# Side-chain replacements in an antibody Fv against a SET domain methyltransferase

A surface rich in arginine and lysine poses a chemical problem: its charges are well solvated, and a binder has to compensate for the water it displaces. The site here, on a SET domain-containing protein-lysine N-methyltransferase from a Methylobacteriaceae bacterium, mixed such residues with aromatic rings, small aliphatic groups and exposed backbone. All structures and outcomes below were predicted by a structural model, and none was verified by experiment.

Target sequence: MQNSKNRIETDDFRGPVLGRTRVGRVANKGRGLIAAERIVAGEVIEQNLCLVLDLEEGRAIAATRLRHYVYLWEEAAAGDMLALAMGNLSFCNHSSRPNAKIELDKDRALVGLRAAQNIEAGAEVTIDYDYPLEFTVHE

Starting Fv: VH: EVQLQQSGPELEKPGASVKISCMASGYTSSKIVFNWVKQSNGKSLEWIGNIAKLLSVARYNQKFKDKATLTVDKSSSTAYMQLKSLTSEDSAVYYCARLSVDGKEYEAMDYWGQGTSVTVSS VL: DIVMTQSPATLSVTPGDRVSLSCRASQSDEYNFHWYQQKSHESPRLLIKYTYPVDIPSRFSGSGSGSDFTLSINSVEPEDVGVYYCQNAYGGIVTFGSGTKLEIK

Structure prediction before any mutation:
């Protein structure tokens, strides 16, 4: 029986949180993240897997347009680590009056957005790019 | 509310180096990107390059790659531009400008410093 | 290499005139076309991001698509004197037009 080599590990697997947003055009901003439905304060808006880039990879992409599409993952004396989130998350724009908050899950390599207030369908979802590095604690 | 404050005028001799600063205050982002722009003799603006505070990575216009060096102090949100091997062609007003944080796909400069005059005497 | 063609080089007008400034790029990321105003002894100021005004008087408007863009002023006022620059960004490289000087007769 050779099924063990193709077995999908089932423990601790959690799928991403998707389907509540779309990528759309936002005046004066280009593409941005748009709520596809009403989202209540405190709810998870989107959560997805990310690629955590090593320092050399981070420096390479920081010299390109990709610098605008990554999240700060970890601060270190040798250099900061960056993450490229999958799904729609990388299109989330900055606001000085954001309606969402970023949440990192280092154990599962996830980037997520949580509503900081009620967000109506069709509204842009925004964060403060100067967010603190806090980790989601799983219980 | 956002302000970019540049260092004062510079008078230098040919062959010298000069380092000018640009300090961001008000709302500043960890993702702030400082652009540097040259304006000589009231002519068109020339983009020198930019530097992102994130990872302190610079991108240069090829014309200026061997002339300018861009650095940033992350703790003070202050960008620096060093110009080396000065000639009279380097006499100009140099601006720093912030890349707009509203709409990251747009490479527009929404706040500008007051400019720094550099004069290279013959 | 991006060539930016901005015209006219100078506009001499009477207050109340309607004017149009033209900018064309040899290659374009259509959404990365922006307009700046520089008044005498001042730093440049972002007026229009793509075609959208950035907190400016309603007499200013931007239009265009592809590689051809226009800045319009419906009724010029004396305070509008200055130089207007278009800007393109393509492949992460920023290029400015040569400028249009707006002056009052």
């Amino acid at each position: 029986m050779q099924n063990s080599k193709n077995r999908i590990e089932t423990d601790d697997f959690r799928g991403p949180v998707l389907g509540r947003t779309r990528v759309g055009r936002v005046a004066n901003k280009g593409r941005g993240l748009i709520a596809a439905e009403r989202i209540v304060a405190g709810e998870v808006i989107e959560q997805n897997l990310c690629l955590v880039l090593d320092l050399e990879e981070g420096r390479a992409i920081a010299a390109t347009r990709l610098r605008h599409y990554v999240y700060l993952w970890e601060e270190a004396a040798a250099g900061d680590m960056l993450a490229l989130a999958m799904g729609n998350l990388s299109f989330c724009n900055h606001s000085s009056r954001p309606n969402a908050k970023i949440e990192l899950d280092k154990d599962r390599a996830l980037v997520g957005l949580r509503a900081a207030q009620n967000i109506e369908a069709g509204a842009e979802v925004t964060i403060d790019y100067d967010y603190p590095l806090e980790f989601t604690v799983h219980e | 509310e956002v302000q970019l404050q540049q260092s004062g005028p510079e008078l230098e001799k040919p062959g010298a180096s000069v380092k000018i600063s640009c300090m961001a205050s008000g709302y500043t982002s960890s993702k702030i990107v400082f652009n540097w722009v040259k304006q000589s003799n009231g002519k068109s603006l020339e983009w020198i390059g930019n530097i992102a505070k994130l990872l302190s990575v610079a991108r240069y216009n090829q014309k200026f790659k061997d002339k300018a060096t861009l650095t940033v102090d992350k703790s003070s949100s202050t960008a620096y531009m060093q110009l080396k091997s000065l000639t009279s062609e380097d006499s100009a007003v140099y601006y720093c400008a912030r890349l707009s944080v509203d709409g990251k796909e747009y490479e527009a400069m929404d706040y500008w410093g007051q400019g720094t005059s550099v004069t290279v005497s013959s | 290499d991006i060539v930016m063609t901005q015209s006219p080089a100078t506009l001499s007008v009477t207050p109340g005139d309607r004017v149009s400034l033209s900018c064309r790029a040899s290659q374009s990321d259509e959404y990365n076309f922006h307009w700046y105003q520089q008044k005498s002894h001042e730093s440049p100021r972002l007026l229009i991001k793509y075609t959208y005004p950035v907190d400016i008087p309603s007499r200013f408007s931007g239009s265009g698509s592809g590689s051809d863009f226009t800045l319009s002023i419906n009724s010029v006022e004396p305070e509008d004197v200055g130089v207007y620059y278009c800007q393109n960004a393509y492949g992460g490289i920023v290029t400015f037009g040569s400028g249009t000087k707006l002056e009052i007769k």

Heavy- and light-chain residues carry the prefixes H: and L:, and unprefixed residues belong to the target. Numbering is sequential along each chain. Each design was built on, and compared with, the incumbent, the best design up to that point.

## Design 1: H:L99Q/H:V101L/H:G103K/H:E107Q

With H:L99Q/H:V101L/H:G103K/H:E107Q, the modelled interface deteriorated. The pose shifted, and the new CDR-H3 lysine hydrogen-bonded to Y129 and the backbone of H68 and S90. Its neighbour H:K104 lost those same backbone bonds, suggesting that the lysines competed for one site. H:L101 gave up the valine's packing on H94, H:Q107 lost the glutamate's bond to H68, and H:Q99 stayed peripheral. The starting Fv remained the incumbent.

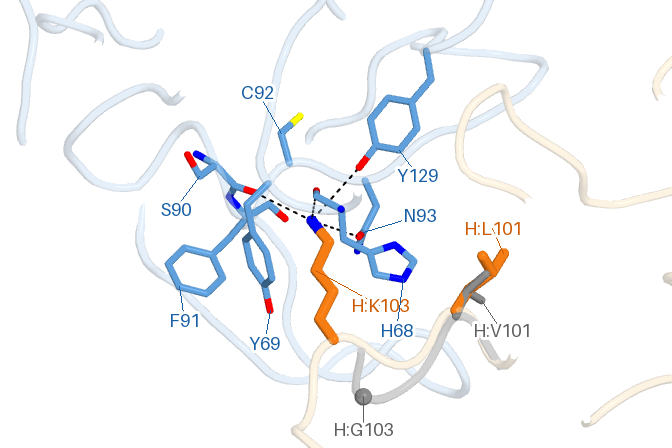
H:G103K and H:V101L near H68, S90 and Y129, with the old binder laid onto the new pose; old side chains are gray, new ones orange and target residues blue. Only one of the repeated predictions is pictured each time, with dashes for its possible hydrogen bonds; the discussion ignores those that don't recur across predictions.

## Design 2: H:L55R/H:D102S

H:L55R/H:D102S was predicted to be severely damaging. The model could not place the Fv reliably, so there were no new contacts to interpret. In the incumbent, H:L55 of CDR-H2 lay against G58, R59, D80 and L82, whereas H:D102 only grazed the target. A long cation beside R59 was plausibly a poor substitute for a compact hydrophobe, even with D80 nearby. The pair was dropped.

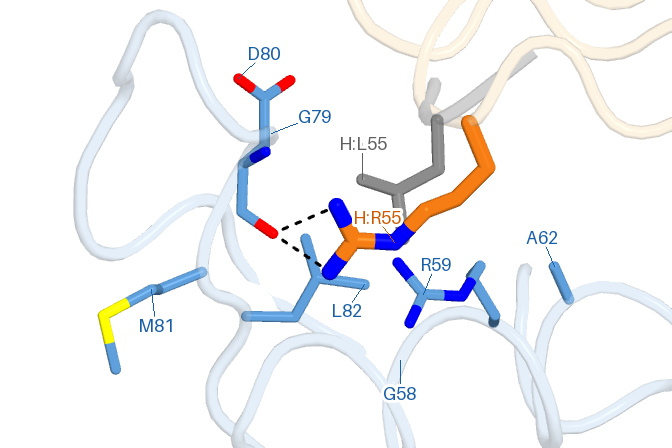
H:L55R with target residues G58, R59, D80 and L82.

## Design 3: H:Y27S/H:V101T/H:K104V/H:E105Q

Predicted affinity decreased sharply with H:Y27S/H:V101T/H:K104V/H:E105Q. H:V104 still touched H68 and Y69, but had no ammonium group to replace the lysine's bonds to the backbone of H68, S90 and C92. Neutral H:Q105 forfeited the salt bridges to R25 and R31. H:S27 found S96 while losing D128, and H:T101 packed on Y129 instead of H94. Removing the charged CDR-H3 pair seemed the likeliest cause, and nothing was kept.

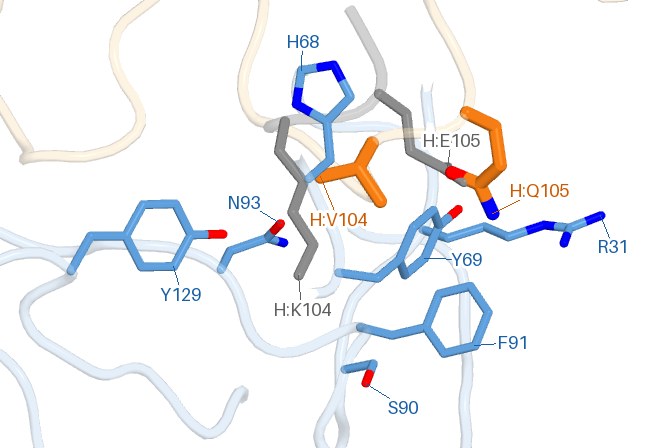
H:K104V and H:E105Q beside R31, H68, Y69 and S90.

## Design 4: H:G103D/L:Y52D/L:D55G

H:G103D/L:Y52D/L:D55G was predicted to be tolerated, with no clear change either way. H:D103 packed on K29, which glycine had hardly reached. L:D52 retained the contacts with A27 and N28 and added a salt bridge to R25, while L:55 remained out of contact. Losses elsewhere, including H:V101 on H94 and L:Y31 on R25, may have offset these gains. The incumbent stood.

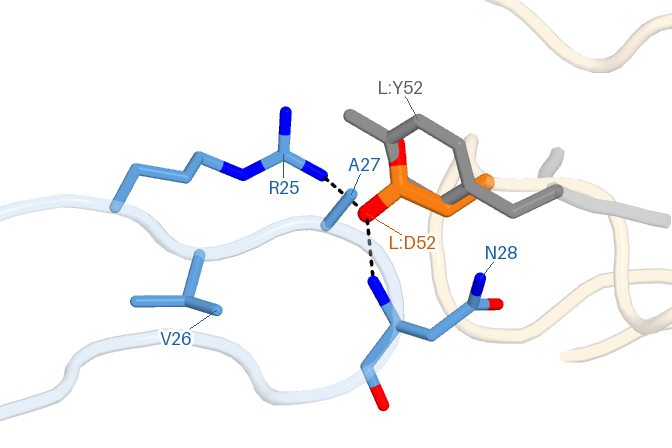
L:Y52D next to R25, A27 and N28.

## Design 5: H:L55R/H:E105V/L:K49A/L:Y52H

The Fv carrying H:L55R/H:E105V/L:K49A/L:Y52H was predicted to bind far worse and was discarded. Again no dependable pose emerged. Besides replacing the CDR-H2 leucine, the set removed the carboxylate that had paired with R25 and R31 and altered the light-chain residues lying on N28. Sharing H:L55R with design 2 made that replacement a suspect, although it was never tested alone.

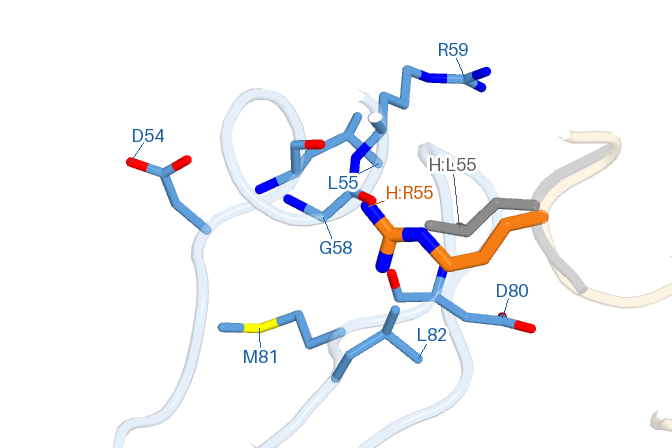
H:L55R near G58, R59, D80 and L82, with the variant laid onto the earlier design's pose.

## Design 6: H:S100D/H:G103P

After H:S100D/H:G103P, the modelled interface improved. Proline packed on K29 where glycine had offered no side chain, and may also have stiffened CDR-H3. H:D100 came just within reach of H68. In CDR-H1, H:K31 gained hydrogen bonds and packing with R67, although H:L55 slipped off L82 and H:Y27 lost its bond to D128. The benefit could not be assigned to either replacement alone. This design became the incumbent.

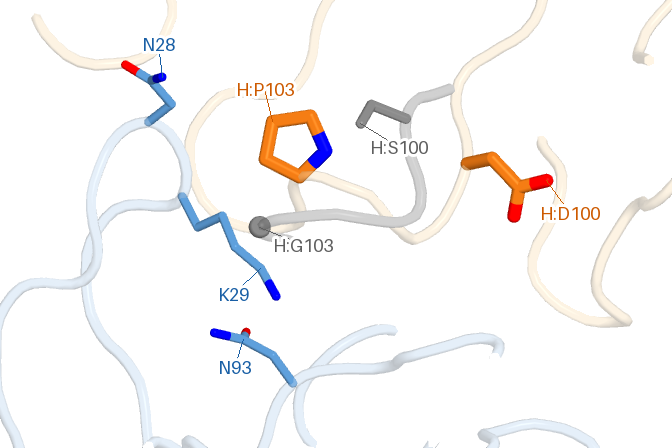
H:G103P and H:S100D with N28, K29 and N93.

## Design 7: H:Y27M/H:R59S/H:E105F

H:Y27M/H:R59S/H:E105F brought a large decrease in predicted affinity. In a shifted pose, H:F105 rested on K29 and G30, without the glutamate's salt bridge to R31 or hydrogen bond to Y69. H:M27 lost the tyrosine's bonds to H94 and D130, and H:S59 scarcely reached A63. Nonpolar packing apparently did not make up for the missing polar contacts, so design 6 was retained.

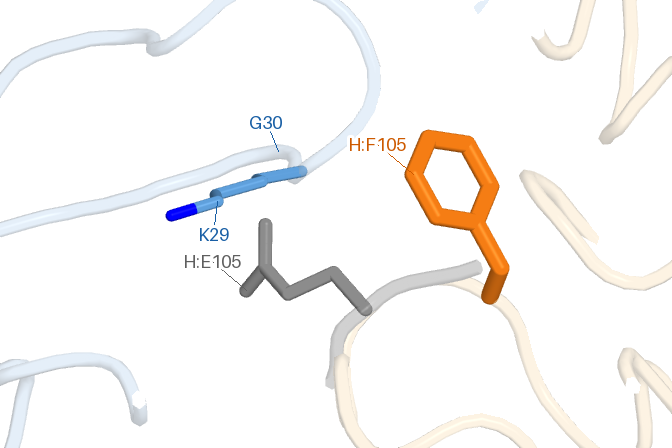
H:E105F by K29 and G30, with the old binder laid onto the new pose.

## Design 8: H:N50L/H:D102E/H:P103D

H:N50L/H:D102E/H:P103D was predicted to be advantageous. H:D103 packed on N28 as well as K29, and the longer H:E102 brushed N28, N93 and H94 in addition to K29. H:L50, like the asparagine, only skimmed A63. Elsewhere, H:E105 regained its salt bridge to R25 and H:L54 settled against R67. An acidic loop plausibly suited this basic region, but H:D103 had also appeared in the neutral design 4, so context seemed to matter. Design 8 took over as incumbent.

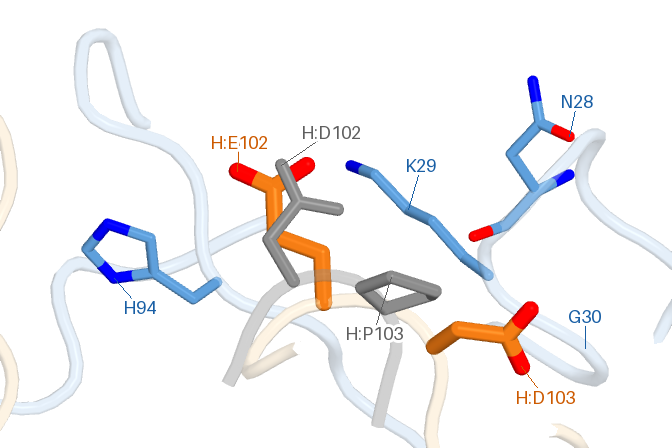
H:P103D and H:D102E alongside N28, K29, G30 and H94.

## Design 9: H:S29G/H:V33K/H:D100S/H:Y106V

With H:S29G/H:V33K/H:D100S/H:Y106V, the modelled interface deteriorated markedly. H:V33 had packed on R67, but the lysine made no stable contact, perhaps because of charge repulsion. The pose moved, bringing H:R59 close to the like-charged R67 and breaking the bonds from H:K31 to that residue. H:V106 picked up K29, H:G29 stayed marginal, and H:S100 lost the aspartate's faint contacts. None was carried forward.

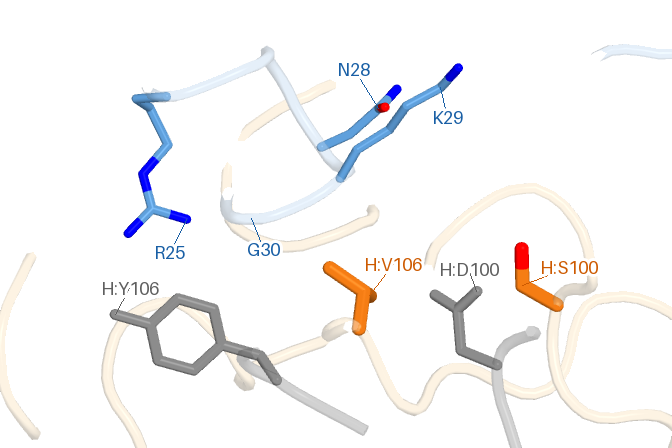
H:Y106V and H:D100S near R25, N28, K29 and G30.

## Design 10: H:L54Y/H:V101P

The H:L54Y/H:V101P design was predicted to bind worse. Leucine had fitted against A62, R67 and L82, whereas tyrosine kept only L82, suggesting that a flat ring suited this space less well than a branched chain. H:P101 touched H68 and Y129 as lightly as valine had, though H:K104 lost its bond to Y129. Design 8 remained the incumbent.

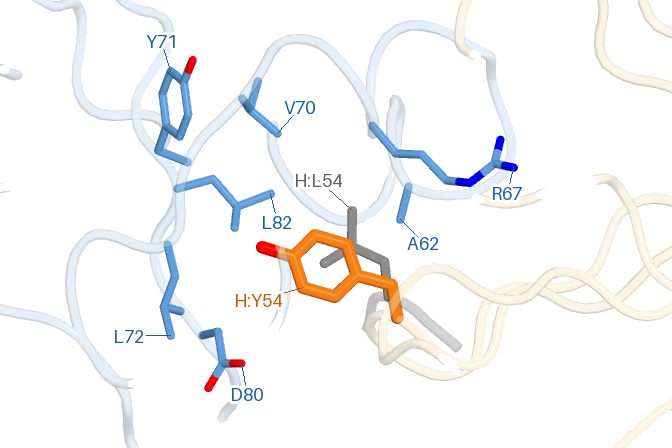
H:L54Y among A62, R67 and L82.

## Design 11: H:S29L/H:A52F/L:T51I/L:Y52F

Predicted affinity increased with H:S29L/H:A52F/L:T51I/L:Y52F. H:L29 packed on H94 and D130, where serine had made only glancing contact. H:F52 exchanged the alanine's contact with A63 for A62 and R67, whose long side chain can lie against an aromatic face. L:F52 reached N28, while L:I51 stayed clear of the target. H:L50 also packed on R67, and framework H:K74 paired with D80. The added nonpolar contact probably outweighed the loss of H:K31's bonds to R67, and this became the incumbent.

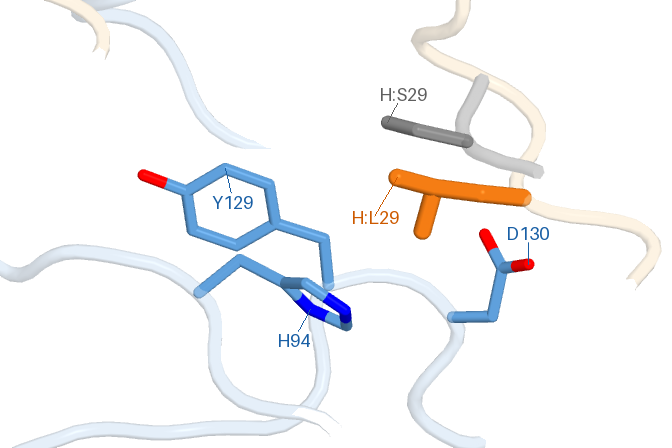
H:S29L with H94, Y129 and D130.

## Design 12: H:S30R/H:E107W/L:F52V

H:S30R/H:E107W/L:F52V was predicted to be highly damaging. H:R30 formed salt bridges with E75 and D130, where serine had hydrogen-bonded to D130, and L:V52 still packed on N28. However, H:W107 kept only the contact with R65, losing the glutamate's salt bridge to R67 and bond to H68. H:E102 and H:D103 also lost their bonds to K29 and G30. These CDR-H3 losses likely exceeded the CDR-H1 gains, and the set was rejected.

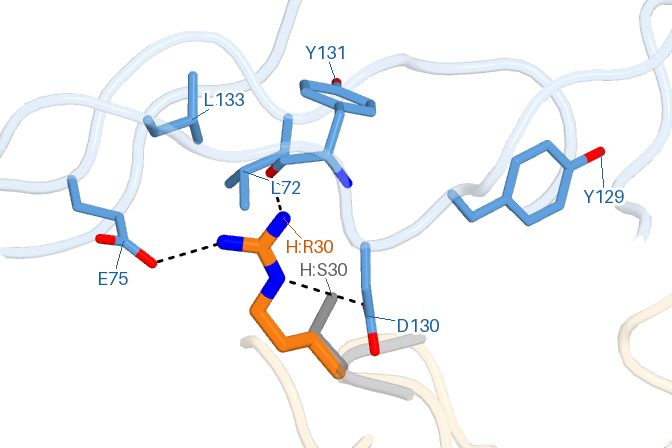
H:S30R beside L72, E75, D130 and Y131.

## Design 13: H:K31V/H:V33Q/H:F52W

For H:K31V/H:V33Q/H:F52W, predicted affinity decreased steeply. Valine preserved the packing on Y129 but could not donate the lysine's hydrogen bond to the V70 backbone. H:Q33 gained a bond to R67, and the larger H:W52 added L82, while H:L55 lost D80 and H:E107 lost R65. The contacts did not fully explain so large a decline. Design 11 stayed in place.

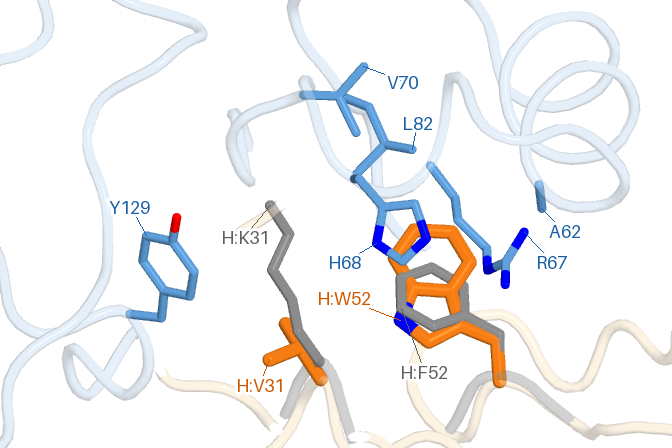
H:F52W and H:K31V with A62, R67, V70, L82 and Y129.

## Design 14: H:T28S/H:F52I/H:R59Y/H:D103R

H:T28S/H:F52I/H:R59Y/H:D103R was predicted to bind much worse. H:R103 still packed on K29, but lost the aspartate's bond to the G30 backbone and put a positive charge beside that lysine. H:Y59 lost the arginine's bond to the A63 backbone, while H:I52 maintained contact with A62 and R67. H:S28 engaged H94 and D130 as H:L29 withdrew from them. The charge reversal was a plausible contributor, and the incumbent was unchanged.

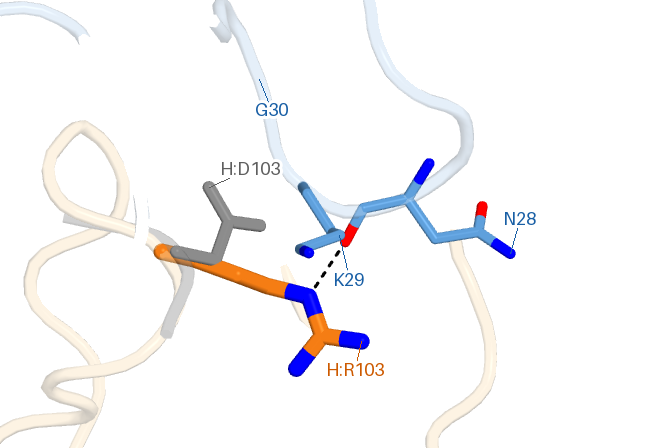
H:D103R near N28, K29 and G30.

## The resulting Fv and what the predictions favored

Design 11 was the best overall, with a confidently modelled interface and far better predicted binding than the start. It carried H:S29L/H:N50L/H:A52F/H:S100D/H:D102E/H:G103D/L:T51I/L:Y52F.

Final Fv: VH: EVQLQQSGPELEKPGASVKISCMASGYTLSKIVFNWVKQSNGKSLEWIGLIFKLLSVARYNQKFKDKATLTVDKSSSTAYMQLKSLTSEDSAVYYCARLDVEDKEYEAMDYWGQGTSVTVSS VL: DIVMTQSPATLSVTPGDRVSLSCRASQSDEYNFHWYQQKSHESPRLLIKYIFPVDIPSRFSGSGSGSDFTLSINSVEPEDVGVYYCQNAYGGIVTFGSGTKLEIK

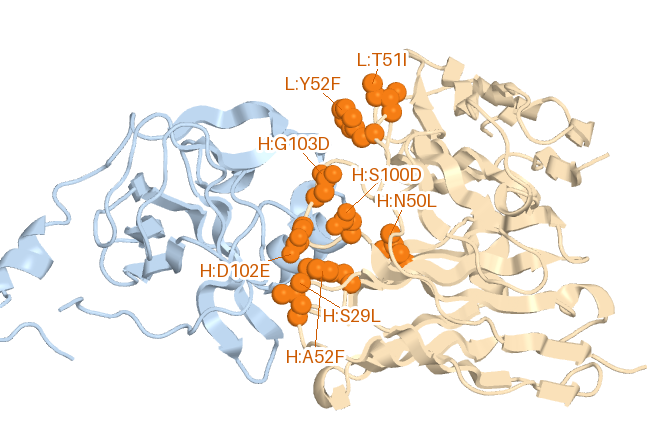
The final complex, with the target pale blue, the binder pale orange and side chains differing from the start shown as orange spheres.

Because replacements always came in groups, preferences at single positions remained inferences. The predictions favored an acidic CDR-H3 around one lysine: H:K104 bonding to the backbone of H68, S90 and C92, H:E105 pairing with R25 and R31, H:E107 meeting R67 and H68, and H:E102 and H:D103 lying along K29 and G30.

In CDR-H2 they favored nonpolar side chains, with leucine at H:50, H:54 and H:55, phenylalanine at H:52 and valine at H:57 covering the helix around A62 and nearby R67 and L82. In CDR-H1, they favored leucine at H:29 against H94, serine at H:30 bonding to D130, and lysine at H:31 reaching the V70 backbone.

They disfavored removing the charge at H:104, H:105 or H:107, placing tyrosine at H:54, and introducing a cation at H:33, H:55 or H:103, each close to a basic target residue.